The starting design is a nanobody that rests all three CDR loops on TusB, a sulfurtransferase complex subunit from Budviciaceae. The structures and binding outcomes described here are all computer predictions, and none has been measured.

Target sequence: MLHTVSHSPYQIDMNTLSNAVGQSDVLVLMQDSVTAALKESRWLALLIQRNPINIYVLREDIEARGLLLLIDSRVEIIDYSGLVDLSVNHYPQVNW

Starting nanobody: QLQLVETGGGLVKPGGSLRLSCVVSGFPVSDGLIAWVRQAPGKELEWVSSIRPLTRELYYEDSVKGRFTISTDNAKNTLYLQMSSLKPEDTAVYYCARGRVPSDLELYYHWGQGTQVTVSS

Predicted starting complex, target first:
Amino acid sequence: MLHTVSHSPYQIDMNTLSNAVGQSDVLVLMQDSVTAALKESRWLALLIQRNPINIYVLREDIEARGLLLLIDSRVEIIDYSGLVDLSVNHYPQVNW
Amino acid sequence: QLQLVETGGGLVKPGGSLRLSCVVSGFPVSDGLIAWVRQAPGKELEWVSSIRPLTRELYYEDSVKGRFTISTDNAKNTLYLQMSSLKPEDTAVYYCARGRVPSDLELYYHWGQGTQVTVSS
């Protein structure tokens, strides 16, 4: 399953998200949610602690916000091409 | 069930070559970081090489650069390690592993059972 997050992560119940995420799922942070991928993000730490899931952040959205150098090394930066590649291998898609 | 299964280990003479394979089940091999990690007899785990297939970023430990090549075949869901110019120091159990950061083994969370590589005259 492909999980996309477009809203501020503080509007999302972490227990609900963590329970919905399976072992073979991936999560992509985009738009306003990209601030959750920053170094020392408590939200990111809690999610990783609960789920052995691959977490990605959209390059276009972090560049638009001037955040590129601040992204945590545990999150993989991808562009729209990488998002398409993930969607080929992960379905259905769930937006949060 | 998520699984990583290594094959291709064996006995080889110094200067020889060997190709390790890791067949991945339950997730696409292209997802995130996947790596080779080895443990020589009586030693700690040593990170060898990692790949991020989506971004085509390749990482090698200094002692294997130029001798080892990491790659994936996404159609077969398989990770490879092509080893050449093998030395007795390369003798180890080689593990396929899934992690978050190339050389930080504490951030590795799925492991195979390993395949033995022995380099000996």

In CDR1, Pro28 lies against target Asn89 and His90, Asp31 hydrogen-bonds to His90, and the backbones of Asp31 and Gly32 bond to target Asn54 and Tyr56, respectively. In CDR2, Arg52 forms a salt bridge with target Glu76, while Leu54 meets target Tyr56 and Leu86. In CDR3, Arg100 reaches target Ile48 and nearby backbone, Val101 and Leu107 touch target Arg74, and Tyr109 leans on target Pro52. This is the first working design, and a variant replaces it only by doing better.

The first variant pairs Asp31Phe with Leu54Ile, and predicted affinity decreases. Phenylalanine cannot reproduce the aspartate's hydrogen bond to target His90, and isoleucine branches earlier than the leucine that meets target Tyr56 and Leu86. Either could matter, but the variant has no reliable placement to inspect.

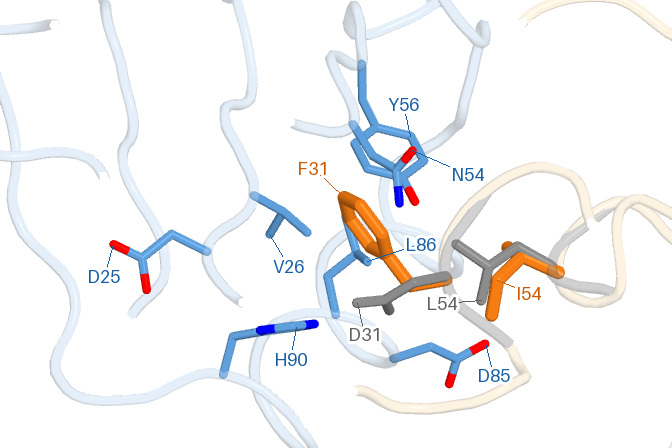
Asp31Phe and Leu54Ile overlaid on the earlier pose near target Tyr56, Leu86 and His90, with old side chains gray, new ones orange and target residues blue. Dashes in these pictures mark polar contacts in a single prediction; the text counts only contacts that most of the models share.

Ser30Leu with Tyr109Phe comes out ahead in the prediction. Leucine gives CDR1 enough bulk to rest on target Asn89, which serine only grazes. Phe109 gives up the hydrogen bond to target Asn54 but keeps its ring on Pro52 and adds Ile53, both suitably nonpolar partners. Binder Leu54 also gains target Asp85. Both swaps enter the working design, their separate contributions unknown.

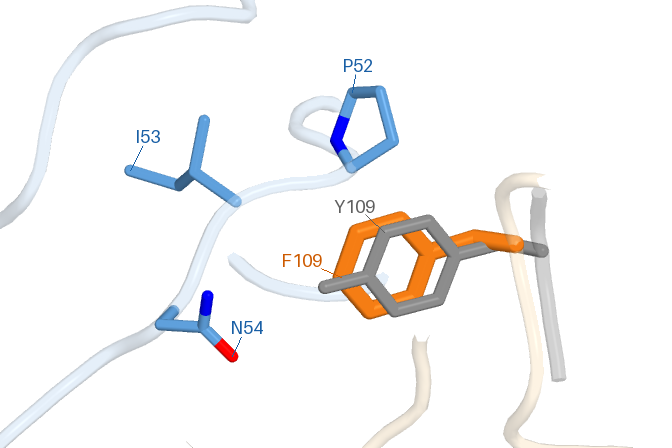
Tyr109Phe beside target Pro52, Ile53 and Asn54.

Val101Thr and Phe109Gly are expected to reduce affinity sharply. Threonine puts a hydroxyl where valine touches target Ser73 and Arg74, and glycine removes the ring covering target Pro52 and Ile53. Lost nonpolar contact is a plausible cause, though the new binding arrangement is uncertain.

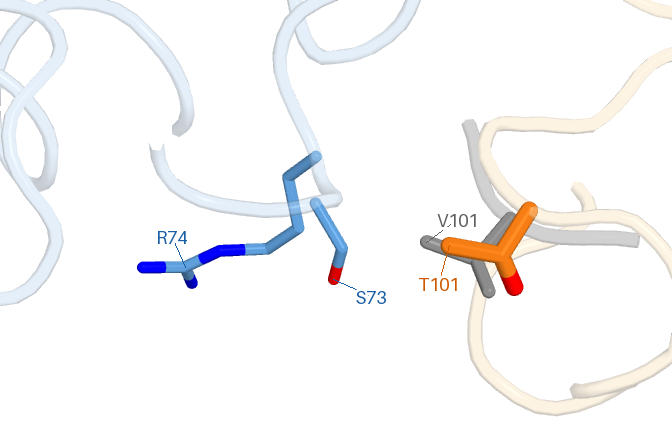
Val101Thr next to target Ser73 and Arg74.

With Leu30Phe and Phe109Leu, predicted affinity falls. The two side chains trade places, bringing a ring to the position by target Asn89 and taking one from Pro52 and Ile53. No dependable pose emerges, but since composition is unchanged, the location of each shape appears to matter.

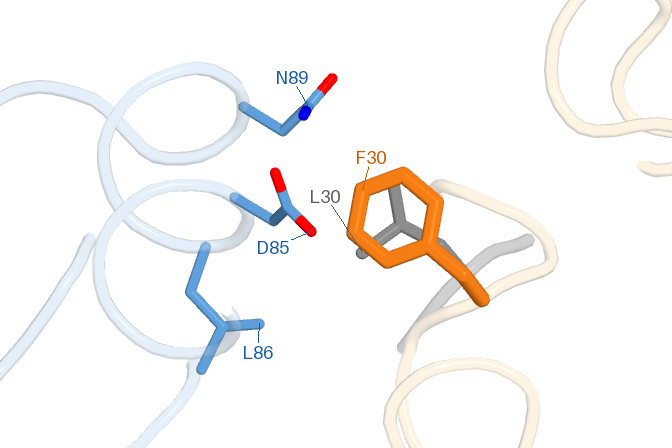
Leu30Phe near target Asp85, Leu86 and Asn89.

Leu54Ser plus Arg100Glu is predicted to diminish binding greatly. Serine offers little of the surface that leucine lays against target Tyr56, Asp85 and Leu86. Glutamate reverses the charge at 100 and cannot donate arginine's hydrogen bonds to the backbone of target Asn51 and Ile53. Two loops may thus lose their hold together, and the nanobody cannot be reliably positioned.

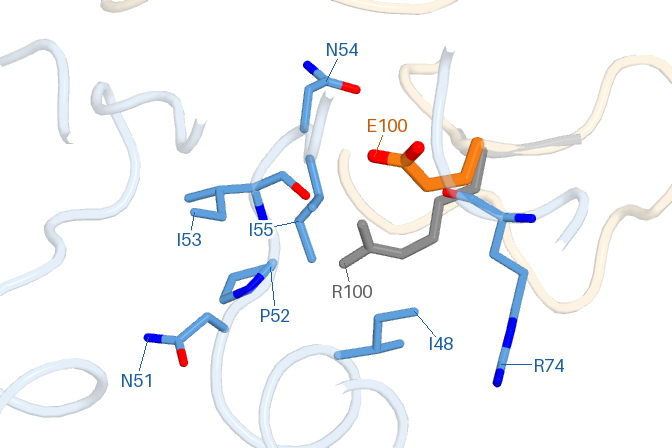
Arg100Glu superimposed on the earlier pose, with target Ile48, Asn51, Ile53 and Arg74.

The variant carrying Gly26Ser and Asp31Tyr comes out far behind in the prediction. Gly26 only brushes target Ser24, whereas Asp31 bonds to target His90 at a site that a large ring may not fit. Glycine's flexibility could also matter to CDR1, and without a trustworthy pose both explanations stay open.

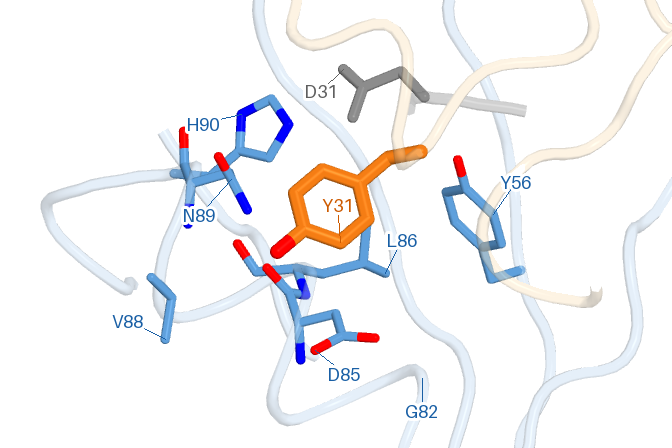
Asp31Tyr overlaid on the earlier pose near target Tyr56, Leu86, Asn89 and His90.

Asp31Glu and Arg100Lys together lower predicted affinity. Both preserve charge, but glutamate lengthens the side chain that meets target His90, and lysine lacks the flat, branched group with which arginine can bridge backbone atoms of target Asn51 and Ile53. The pose is unresolved, but charge alone seems insufficient at one or both sites.

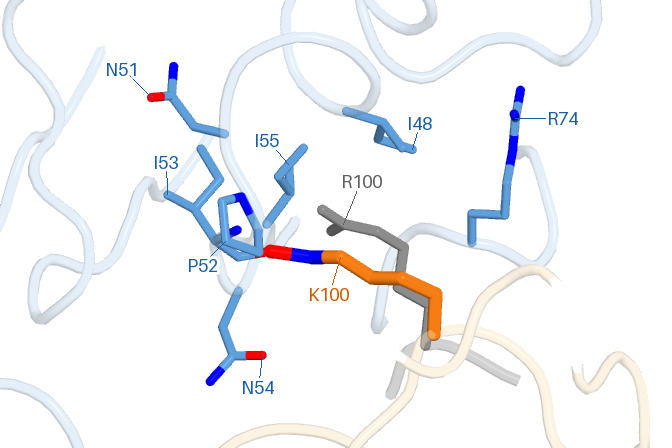
Arg100Lys among target Ile48, Asn51, Ile53 and Arg74.

Asp31Asn with Leu107Glu is expected to enhance affinity. Asparagine, about the size of aspartate, keeps the hydrogen bond to target His90 and adds one to Tyr56, although the backbone bond to target Asn54 goes. Glu107 still lies against target Arg74 and may benefit from the opposite charge, though no salt bridge is seen. Binder His110 also gains a hydrogen bond to target Gln23. The working design takes both swaps.

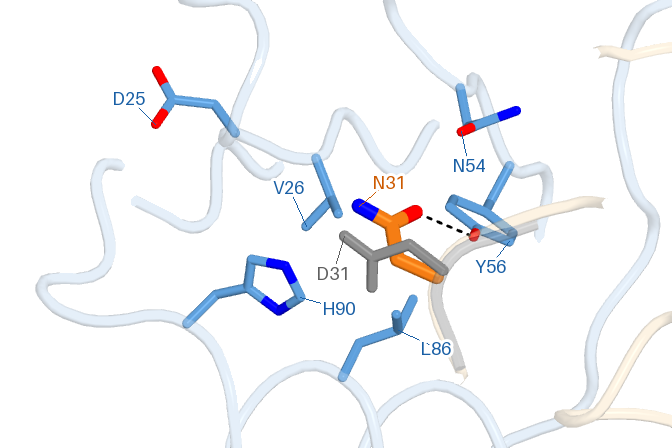
Asp31Asn with target Asn54, Tyr56 and His90.

Predicted affinity drops steeply with Gly26Gln and Gly99Asn. Gly26 sits at the fringe by target Ser24, and Gly99 in CDR3 bonds through its backbone to target Asn54. Glycine permits turns that other residues resist, so loop distortion is possible, but there is no firm structure to confirm it.

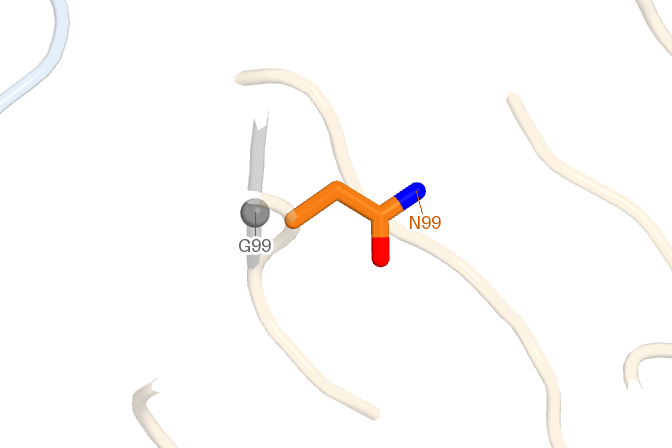
Gly99Asn placed on the earlier pose, with no target residue close enough to draw.

Thr55Ser and Phe109Gln leave the design behind in the prediction. Where threonine hardly engages, Ser55 in CDR2 hydrogen-bonds to target Glu76 and the Ile77 backbone, and binder Arg52 adds a bond to the target Ser73 backbone. However, Gln109 keeps no lasting contact in place of the ring on target Pro52 and Ile53. Binder Leu2 and Arg98 also release target Gln23, and Pro28 leaves target Asn89. The new bonds apparently do not repay these losses.

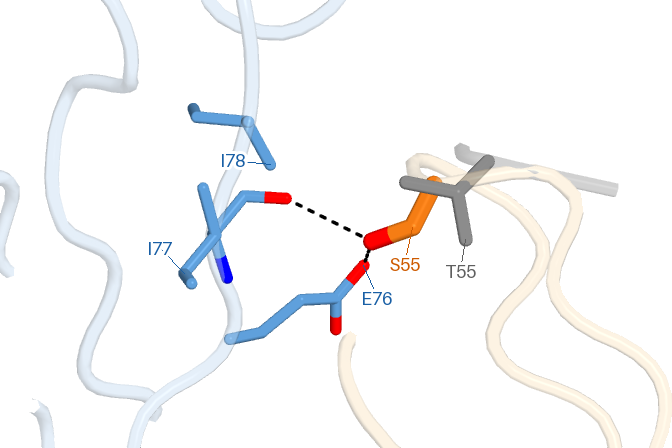
Thr55Ser alongside target Glu76, Ile77 and Ile78.

Asn31Asp combined with Arg100Phe is predicted to boost binding. The restored aspartate holds target His90 but loses the bond to Tyr56. Phe100 gives up target Ile48 and arginine's bonds to the target backbone, lying instead against Pro52 and Arg74, both good partners for an aromatic face. Binder Val101 gains target Ser73, while Arg98 loses hydrogen bonds to target Gln23 and Asn54, and Gly99 its bond to Asn54. Better packing may outweigh those bonds, and both swaps pass into the working design.

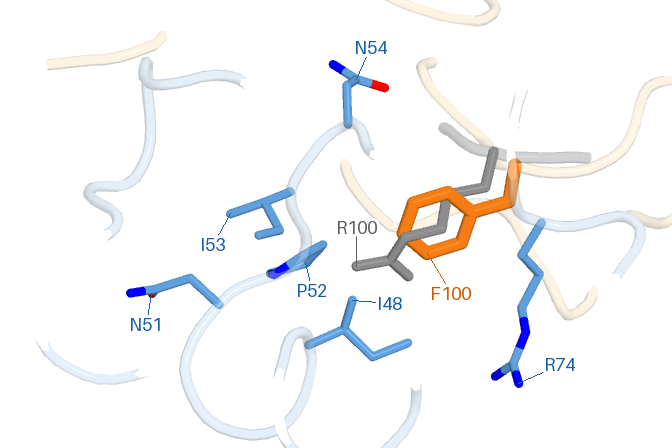
Arg100Phe near target Ile48, Pro52 and Arg74.

Gly26Leu with Leu54Met brings a large decrease in predicted affinity. Leu26 gains a backbone hydrogen bond to target Ser24. Binder Leu54 by now touches target Tyr56, Ile78, Gly82, Asp85 and Leu86, and methionine retains all but Asp85. These small contact changes do not explain so large a loss.

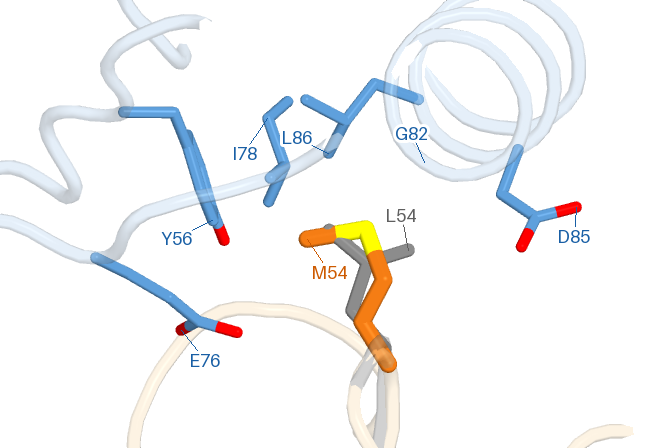
Leu54Met against target Tyr56, Ile78, Gly82, Asp85 and Leu86.

Leu54Arg and Thr55Asp are expected to reduce affinity severely. Arginine brings a charge to leucine's largely nonpolar site, and aspartate places an acid where threonine skims target Glu76. Charge burial and repulsion are reasonable suspects, although the complex cannot be modelled with confidence.

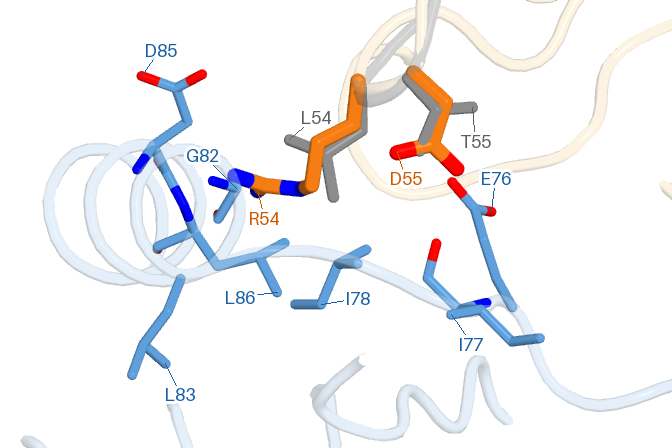
Leu54Arg and Thr55Asp superimposed on the earlier pose near target Glu76, Ile78, Asp85 and Leu86.

Pairing Asp31Leu with Phe100Leu puts the variant far behind in the prediction. A leucine side chain can neither hydrogen-bond to target His90 nor present a flat face to target Pro52 and Arg74. No clear pose results, but hydrophobicity alone seems a poor substitute for these interactions.

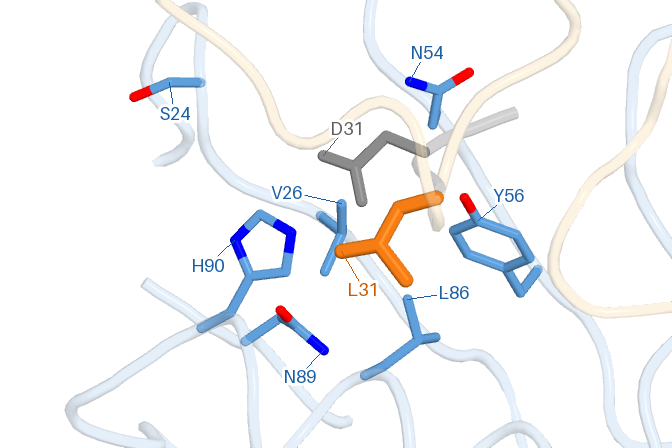
Asp31Leu overlaid on the earlier pose beside target Asn54, Tyr56 and His90.

Gly32Ile plus Thr55Glu is predicted to diminish binding markedly. Gly32 brings its backbone close enough to bond to target Tyr56, an approach that a branched side chain might obstruct, and glutamate again sets an acid near target Glu76. Both readings are tentative because the variant's placement is unsettled.

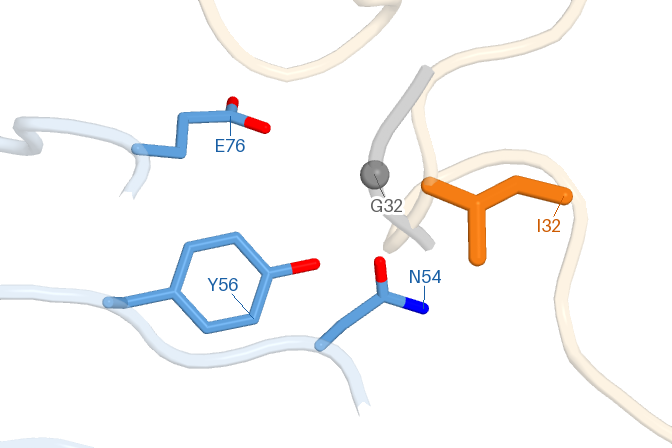
Gly32Ile set on the earlier pose with target Asn54, Tyr56 and Glu76.

With Leu54Tyr and Val101Glu, predicted affinity decreases greatly. Tyr54 hydrogen-bonds to target Asn89 but leaves Ile78 and Gly82, and Glu101 exchanges valine's packing against target Ser73 for a hydrogen bond. Binder Pro28 and Leu30 lose target Asn89, and Glu107 loses target Arg74. Added polar bonds again seem to come at the expense of close fit.

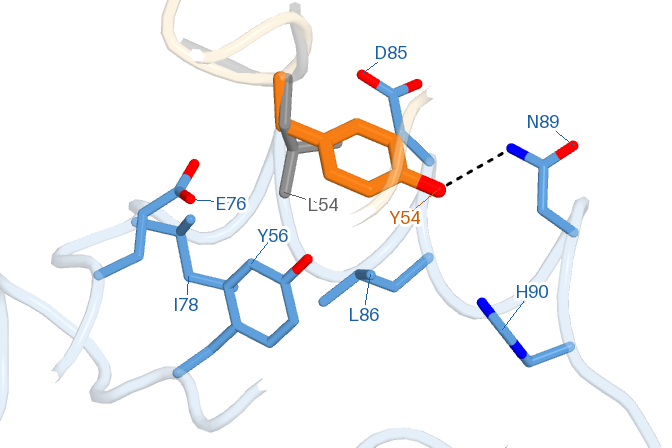
Leu54Tyr among target Tyr56, Ile78, Asp85, Leu86 and Asn89.

Arg52Tyr and Phe100Trp are expected to cut affinity heavily. Tyrosine cannot form the salt bridge to target Glu76, and tryptophan may be too large for phenylalanine's place by target Pro52 and Arg74. The pose is unreliable, and neither swap can be singled out.

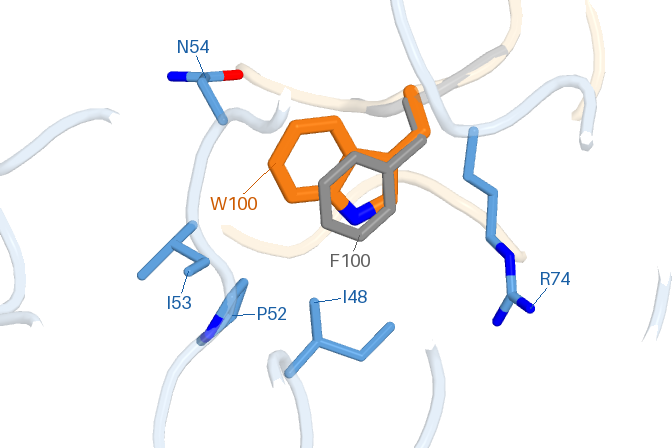
Phe100Trp overlaid on the earlier pose near target Ile48, Pro52 and Arg74.

The best design overall carries Ser30Leu, Arg100Phe, Leu107Glu and Tyr109Phe, with position 31 back at aspartate. It comes out far ahead of the start in the prediction, and its interface is modelled with confidence.

Final nanobody: QLQLVETGGGLVKPGGSLRLSCVVSGFPVLDGLIAWVRQAPGKELEWVSSIRPLTRELYYEDSVKGRFTISTDNAKNTLYLQMSSLKPEDTAVYYCARGFVPSDLEEYFHWGQGTQVTVSS

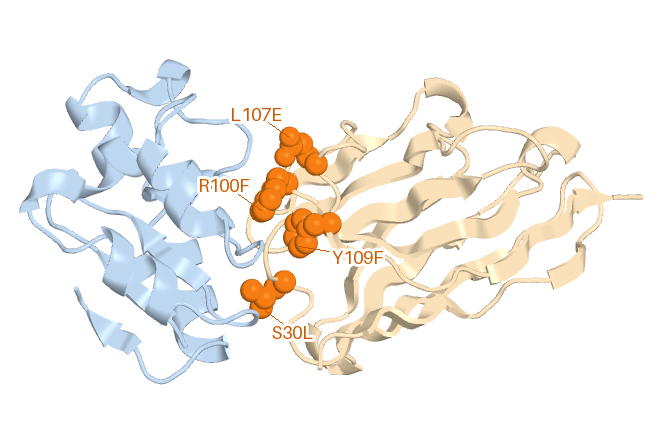
The final complex, with the target pale blue, the binder pale orange and side chains that differ from the start as orange spheres.

Because swaps always come in pairs, the preferences at single positions are inferences. In CDR1, the predictions favor Pro28 and Leu30 against target Asn89, a short hydrogen-bonding aspartate or asparagine at 31 for target His90, and glycine at 32 beside target Tyr56. In CDR2, they favor Arg52 opposite target Glu76 and leucine at 54 in the patch around target Tyr56, Ile78 and Leu86, where even variants with isoleucine or methionine fall behind. In CDR3, they favor phenylalanines at 100 and 109 on target Pro52, valine at 101 by target Ser73, and glutamate at 107 by target Arg74.

The predictions disfavor variants that replace binder glycines 26, 32 or 99, put a longer or nonpolar side chain at 31, add an acid at 55, or remove the ring at 109. On this surface they tend to reward closely fitted nonpolar side chains around a few well-placed polar contacts, rather than extra hydrogen bonds gained at the cost of packing.